# Designing a minibinder for the Spo0A C-terminal domain

The target is Sporulation initiation factor Spo0A C-terminal domain-containing protein.

Target sequence: MIVSELSTQVNDLLRPMGITRNLSAYSILCQCLELVCEQEDRLQAVEKDIYTPIADRRRCEPKAIQSAVRRAAKGAWLTNPEYVQQLAGYPLTGAPSAVQFIEMLYNALVRAA

Starting binder: SPNLTPEERQDEREDRAVEEHAEAIRQFYARARELKAAGKLTPEVEREADRILDREGPFKALAYLRAQ

A model of the two together, with the target as the first chain:
């Protein structure tokens, strides 16, 4: 994986739904996506395999990481629900959950690669 | 509600901030579309708007586009 291409792809993915580089959610989501790209089955145990490692690195609680991702998903839905619905590929009646959001972002990155 | 805990009040403030941020982003893109339709969204204006959005956020980026 070429780091500069992934960084560009993540920005192109997140920007249309208002998640820009100046937000802490941007770097948190980058960390989530890096972990899933390294080992996809982390999506099966998000607290243990995604939130906890990020929280340890950032010296906060895993719940804080989950909350940041959940709020980013809500913000994305409020900003551009049609785009979020397109990323999901299945009907949504509201903002995706934190784990759904990480998964649909990861799937979008894989499809673009 | 007047009976919210401090934690619940913080959650409401954060939810409100998410809503306000989302609205500013929507208005930013709507204004960009208006400028493009008018032939005023040059590559330089678009680059500067994107730079402000990435560094300073949607409120200042929107103000920049509204001045164009």
């Amino acid at each position: 994986m070429i780091v500069s291409e992934l960084s560009t792809q993540v920005n192109d993915l997140l920007r249309p739904m208002g998640i820009t580089r100046n937000l802490s959610a941007y770097s948190i989501l980058c960390q989530c996506l890096e972990l899933v790209c390294e080992q996809e089955d982390r999506l099966q145990a998000v607290e243990k395999d995604i939130y906890t490692p990020i929280a340890d690195r950032r010296r906060c609680e895993p719940k804080a990481i989950q909350s940041a991702v959940r709020r980013a998903a809500k913000g994305a839905w409020l900003t551009n629900p049609e785009y979020v619905q397109q990323l999901a590929g299945y009907p949504l009646t509201g903002a995706p959950s934190a784990v759904q959001f990480i998964e649909m972002l990861y799937n979008a990155l894989v499809r673009a690669a | 509600s007047p009976n919210l805990t401090p934690e619940e009040r913080q959650d409401e403030r954060e939810d409100r901030a998410v809503e306000e941020h989302a609205e500013a982003i929507r208005q930013f893109y709507a204004r960009a579309r208006e400028l493009k339709a008018a032939g005023k969204l040059t590559p330089e204006v678009e680059r500067e708007a994107d730079r402000i959005l990435d560094r300073e956020g949607p409120f200042k980026a929107l103000a920049y586009l509204r001045a164009q």

All structures and binding changes here come from a model's predictions of the interface, not from measurement.

## Along the binder's first helix

What happens when D15M+H21Y is made in helix 1 of the starting binder?

Predicted binding is weaker. M15 rests against the target's R71 and K74, which D15 only grazed. Y21 hydrogen-bonds to target T20 and leans on L23, whereas H21 hardly reached the target. Elsewhere, binder Y29 loses its hydrogen bond to the target's R15 backbone. Removing an acid beside two basic residues may outweigh the added contacts, but the starting binder remains the working design either way.

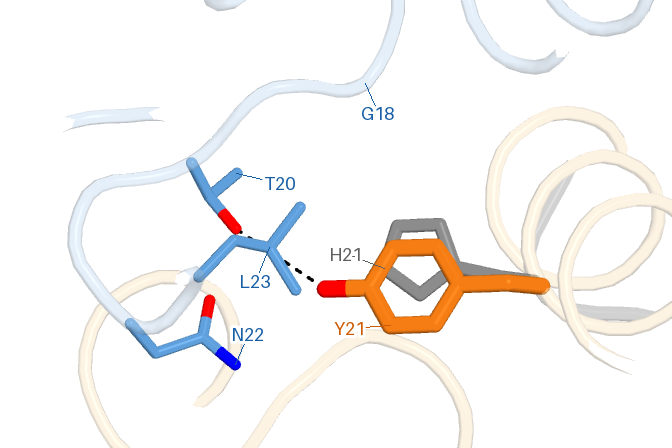
H21Y near target G18, T20, N22 and L23, with the old side chain gray, the new one orange and target residues blue. Each close-up shows one of several predicted models, with close polar atoms joined by dashes; the discussion ignores those that don't recur across predictions.

What does Y29F do on its own?

It raises predicted affinity and becomes the working design. Without its hydroxyl, the ring gives up the hydrogen bond to the target's R15 backbone and settles against target P16. Aromatic rings pair well with proline, so this spot seems to value nonpolar contact over that bond.

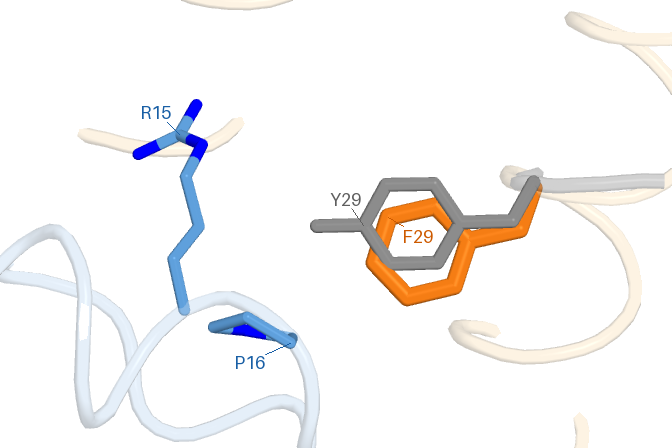
Y29F beside target R15 and P16.

How does the mutant A22I+R26E fare?

Predicted binding is far weaker, and the model cannot place the binder reliably. In the working design, A22 nestles against target L78 and T79, while R26 lies on T79 and hydrogen-bonds to the L78 backbone. Isoleucine may crowd the alanine's space, and glutamate cannot donate that bond. Either could be responsible.

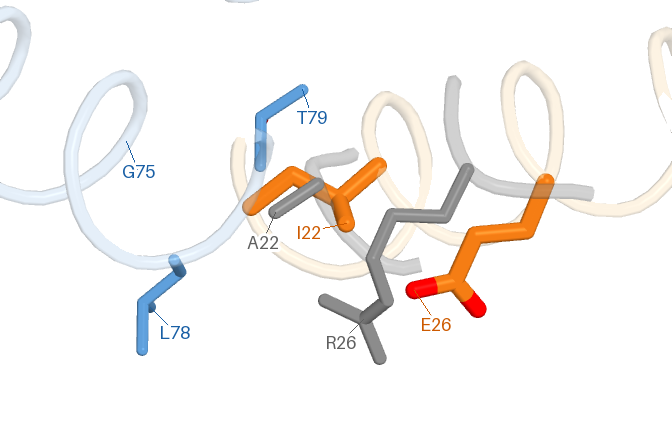
A22I+R26E near target G75, L78 and T79.

And E19D+R26L, along the same face?

Predicted affinity drops. D19 trades glutamate's contact with target L78 for a salt bridge to K74. L26 still touches target T79 but cannot bond to the L78 backbone, and binder A22 loses touch with T79. The new salt bridge apparently fails to repay these losses.

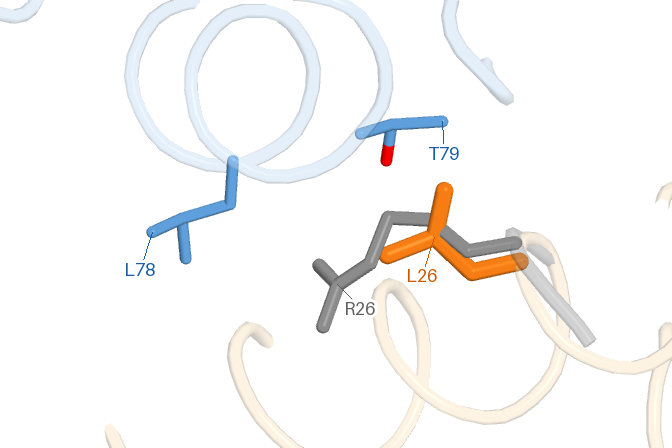
R26L beside target L78 and T79.

What comes of E14Y, facing the target's R71?

This mutant has weaker predicted binding. Tyrosine still lies against R71, but the glutamate's salt bridge disappears, as do those that binder D11 and D15 made to the same arginine. The bulky ring may disturb the whole acidic cluster, a cost beyond the one charge it replaces.

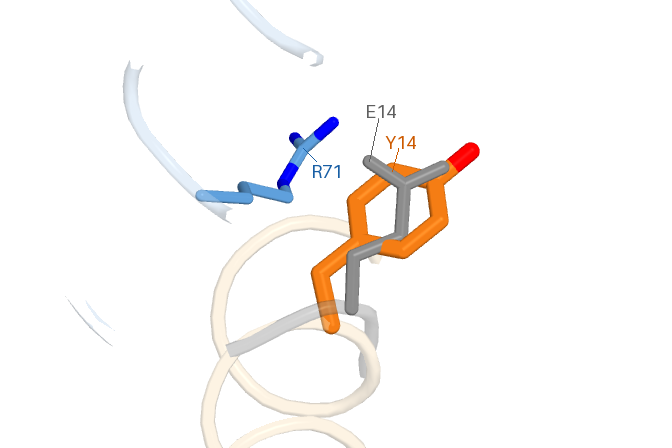
E14Y against target R71.

## Across both helices

What if D15M+D54Y replaces an aspartate in each helix?

Predicted affinity falls sharply. M15 rests on target K74 in place of a salt bridge to R71. Y54 hydrogen-bonds to target R15 and touches R15, T20 and R21, but lacks D54's salt bridge to R15 and backbone bond to N22. Binder D11 gains a salt bridge to target R70, while V18 and D50 lose packing. Taking two acids away from such a basic surface is a plausible cause.

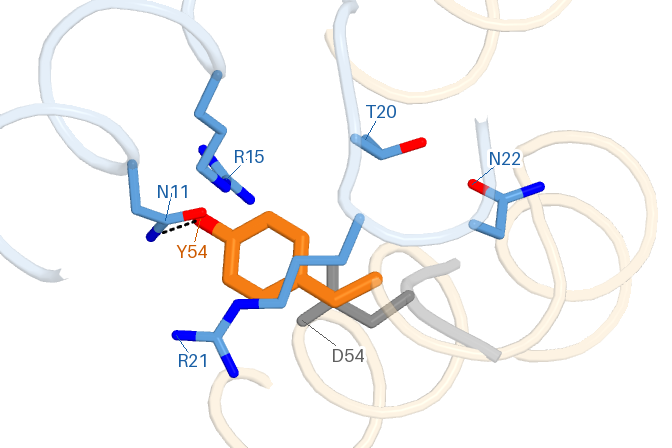
D54Y among target N11, R15, T20, R21 and N22.

How does I25V+D50L compare with the working design?

Predicted binding is stronger, and both substitutions are kept. The smaller V25 retains isoleucine's contacts with target G18 and T79. L50 only brushes target R15, giving up D50's salt bridge and backbone hydrogen bond. Binder D54 also loses its bridge to R15, and E19 its packing on target L78.

In exchange, binder L53 now lies against R15 and bonds through its backbone to target T20, and D54 hydrogen-bonds to target N11. Helix 2 may be seated more snugly, though neither substitution can be credited alone.

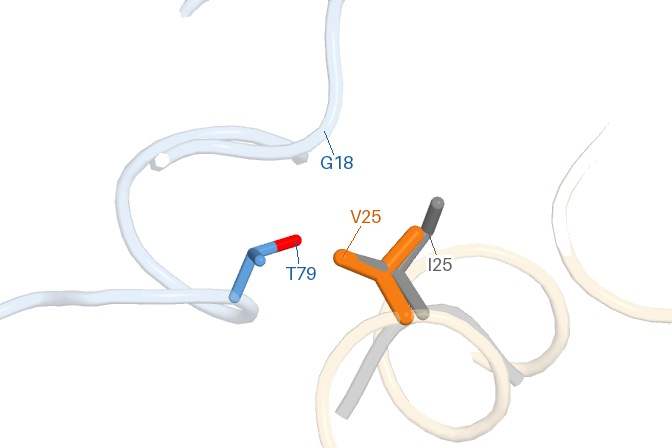
I25V near target G18 and T79.

Does E7M+E56D make a difference?

Predicted affinity is essentially unchanged, so the working design stays. Neither residue at binder position 7 holds a lasting target contact, and both acids at 56 merely skim target N22. That fits positions at the margin of the interface.

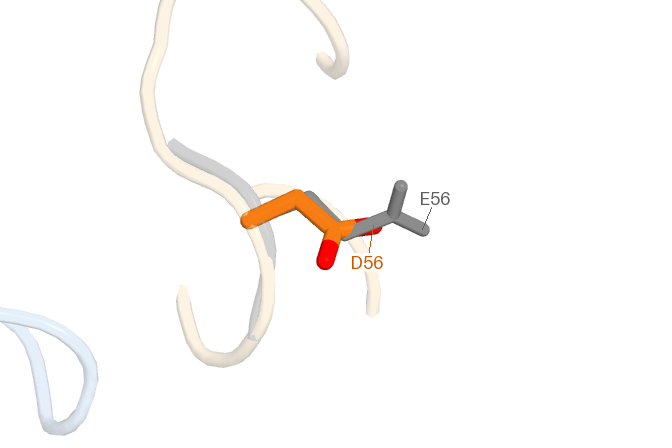
E56D, with no target residue close enough to be drawn.

## The side facing the target's R71-to-T79 helix

What is the result of A22K+V25L?

Predicted binding weakens greatly, with no dependable placement of the binder. A22 sat against target L78 and T79, and V25 against G18 and T79. Both replacements are larger, and lysine brings a charge to a mostly nonpolar patch. Crowding is a likely explanation, as with A22I, although both mutants carry a second substitution.

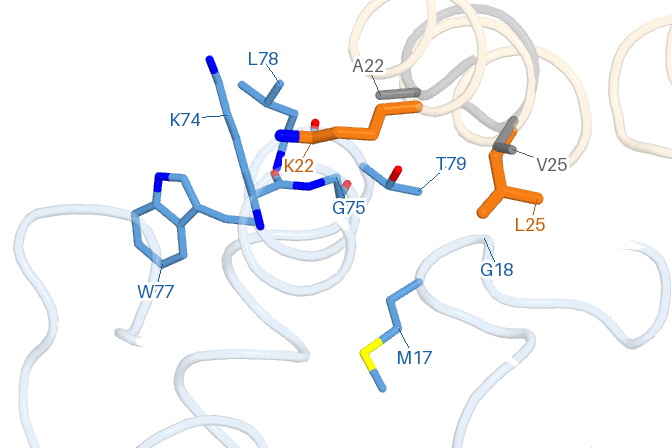
A22K+V25L laid onto the earlier design's pose, near target M17, G18, K74, G75, W77, L78 and T79.

What about exchanging neighboring acids with E14D+D15E?

Predicted binding holds about level, and the exchange is not kept. D14 touches and ion-pairs with target R71 as E14 did, and E15 preserves D15's current salt bridge to target K74. These long, flexible basic side chains can probably reach acids of either length.

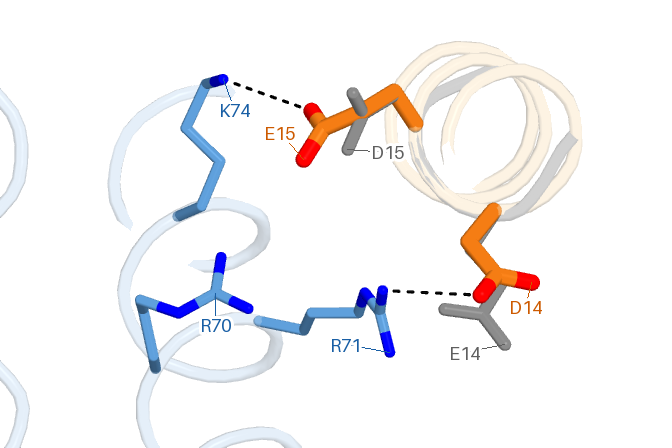
E14D+D15E facing target R70, R71 and K74.

## Around the target's R15-to-L23 loop

How does the binder respond to D54R?

Predicted affinity is much lower, and no trustworthy bound arrangement emerges. D54 hydrogen-bonded to target N11 and the R21 backbone, packed and ion-paired with R21, and joined its own backbone to that of N22. Arginine puts a long, positive side chain near target R15 and R21, so repulsion and poor fit are likely. This single substitution shows how sensitive the position is.

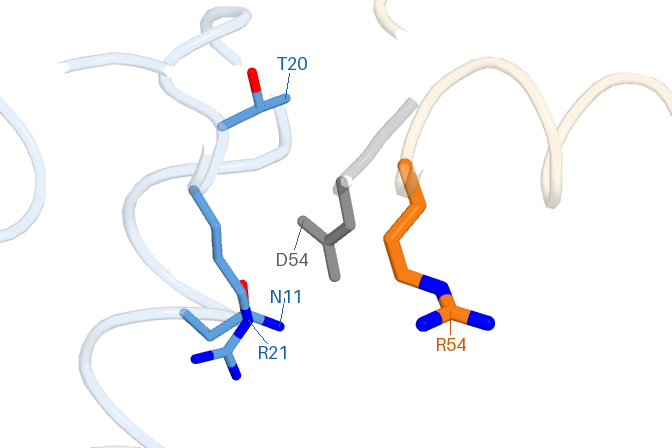
D54R near target N11, T20 and R21.

What follows from E19M+V25H?

The mutant is predicted to bind more weakly. M19, like E19, scarcely meets target L78. H25 keeps valine's contacts with target G18 and T79 and adds a hydrogen bond to the G18 backbone, but binder L53 loses its backbone bond to target T20. The larger ring may shift how the loop meets helix 2.

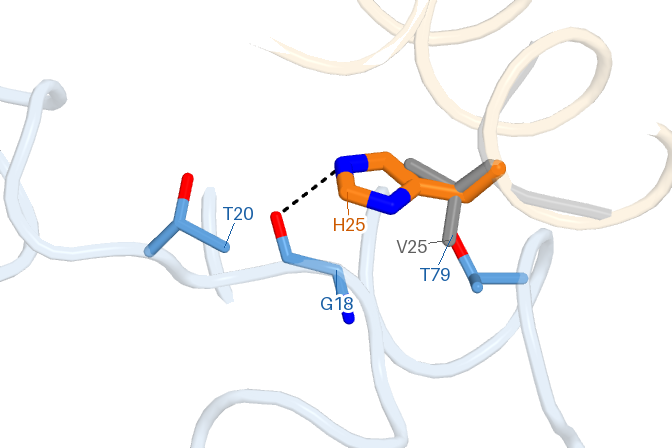
V25H near target G18, T20 and T79.

Where does E19F+H21V leave the design?

Its predicted binding is far weaker. F19 makes fuller contact with target L78 than the glutamate did, while V21 loses the hold that H21 had on target G18. Leaving the loop uncovered may matter, but these modest contact changes do not explain so large a drop.

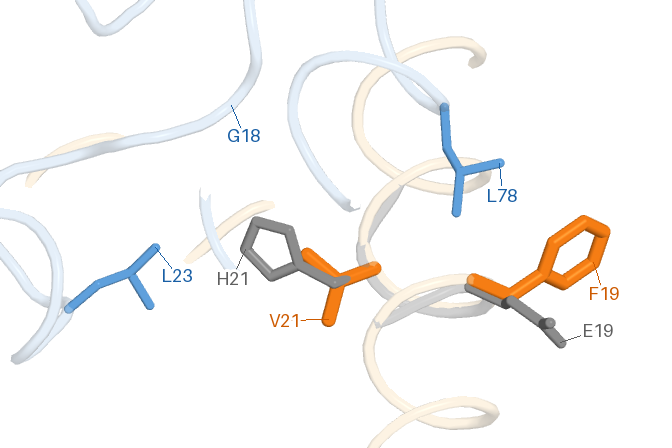
E19F+H21V near target G18, L23 and L78.

What is the effect of R26H+F29L?

Predicted affinity declines steeply. H26 preserves arginine's contact with target T79 and its bond to the L78 backbone, but L29 no longer rests on target P16. Binder V25 slips off target G18, and L53 loses its R15 contact and T20 bond. New contacts from binder H21 to target L23 and between the D54 and target R21 backbones do not compensate. The missing phenylalanine ring is the likelier cause, though it is not tested alone.

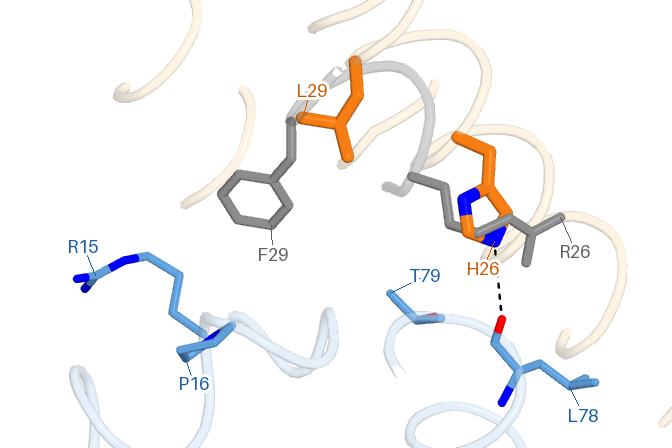
R26H+F29L near target R15, P16, L78 and T79.

What does L53R do in helix 2?

It lowers predicted affinity. Leucine lay against target R15 and T20, with a backbone bond to T20. Arginine loses these contacts and sets a positive charge close to R15, where repulsion probably unsettles the helix. Binder D54 also loses its bond to target N11, although H21 gains contact with target L23.

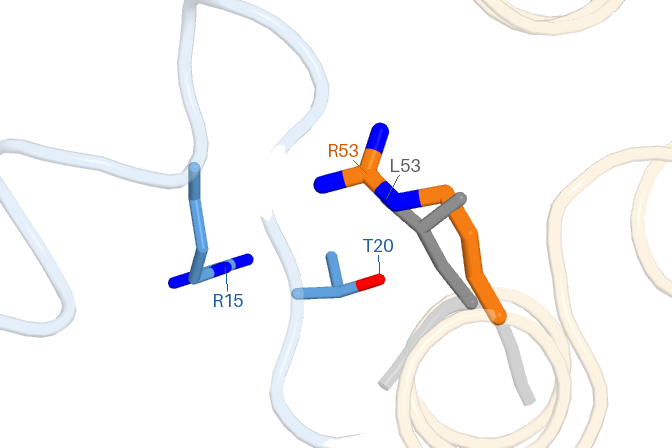
L53R beside target R15 and T20.

## Both flanks of the interface

How does A22G+L50Y turn out?

Predicted binding is much weaker. G22 leaves target L78 and only grazes T79, while Y50 presses on target R15 more than leucine did. Binder H21 gains hydrogen bonds to target G18 and T20 and contact with L23, but V18 leaves K74, and L53 and D54 each lose a hydrogen bond to the loop. Glycine removes a well-placed methyl group and tends to loosen helices, which may account for part of the loss.

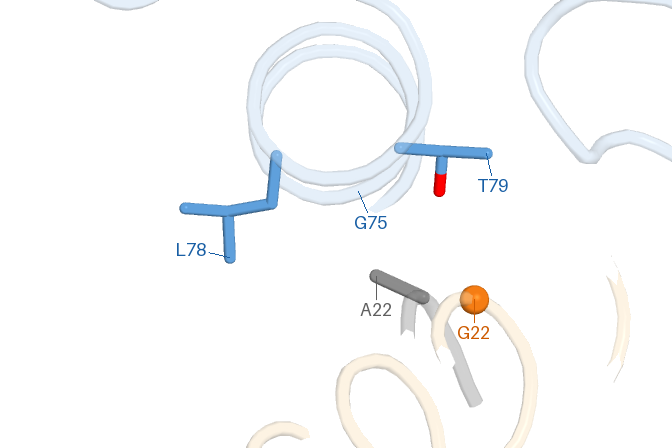
A22G near target G75, L78 and T79.

What happens with R26S+L53W?

Predicted affinity is far lower, and the binder's position becomes uncertain. Serine is probably too short to reproduce R26's contacts with target L78 and T79. Tryptophan may be too bulky for leucine's place against target R15 and T20. Both helices could therefore lose support at once.

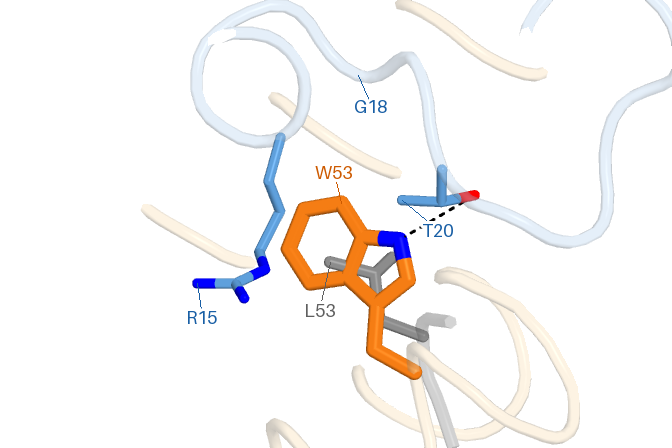
L53W near target R15, G18 and T20.

And how does E14L+R55Y fare?

Predicted binding strengthens, making this the working design. L14 gives up the salt bridge to target R71 but still lies against it. Unlike in the E14Y mutant, binder D11 and D15 both bridge to R71. Y55 rests on target R21, whereas R55 only skimmed N22, and dropping its positive charge may suit this basic region.

Binder L50 now packs against target R15, and D54 regains its salt bridge there. D54 also exchanges its earlier packing and hydrogen bond with target R21 for a backbone-to-backbone bond. How the two substitutions share the gain is unknown.

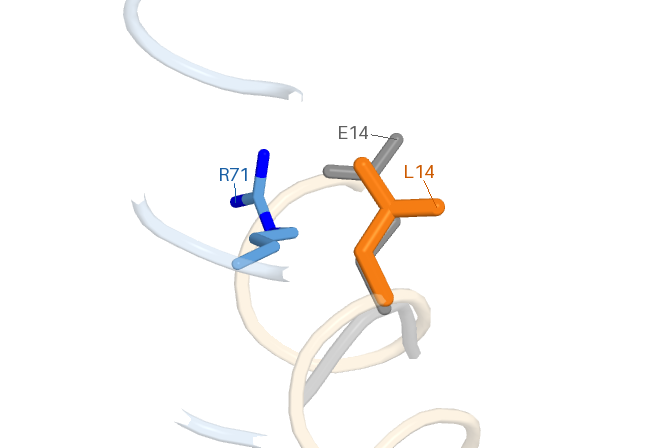
E14L against target R71.

## What the target favors

The best design overall carries Y29F, I25V+D50L and E14L+R55Y. Its interface is modelled with confidence, and its predicted binding is far stronger than the starting binder's.

Final binder: SPNLTPEERQDERLDRAVEEHAEAVRQFFARARELKAAGKLTPEVEREALRILDYEGPFKALAYLRAQ

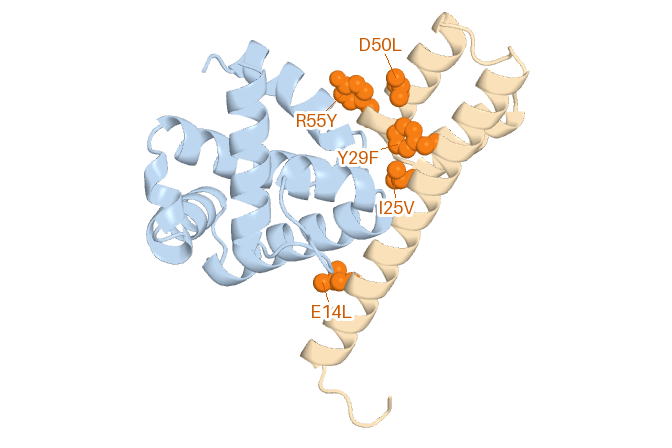
The final complex, with the target pale blue, the binder pale orange and side chains that differ from the start as orange spheres.

On helix 1, the predictions favor acids at binder positions 11 and 15 facing target R71, with V18 against R71 and K74. Position 14 accepts an acid or leucine, but tyrosine does poorly. The patch formed by target G18, L78 and T79 appears to suit compact side chains, alanine at 22 and valine at 25, with R26 reaching the L78 backbone. Phenylalanine at 29 covers target P16, the only gain traced to a single substitution.

On helix 2, they favor leucines at 50 and 53 against target R15, aspartate at 54 among N11, R15 and the loop backbone, and tyrosine at 55 against R21.

The clearest things to avoid are arginine at 53 or 54 and tyrosine at 14. Paired substitutions also argue, less directly, against changing the size of A22, enlarging V25, removing the acid at 15, or replacing H21, R26 or F29.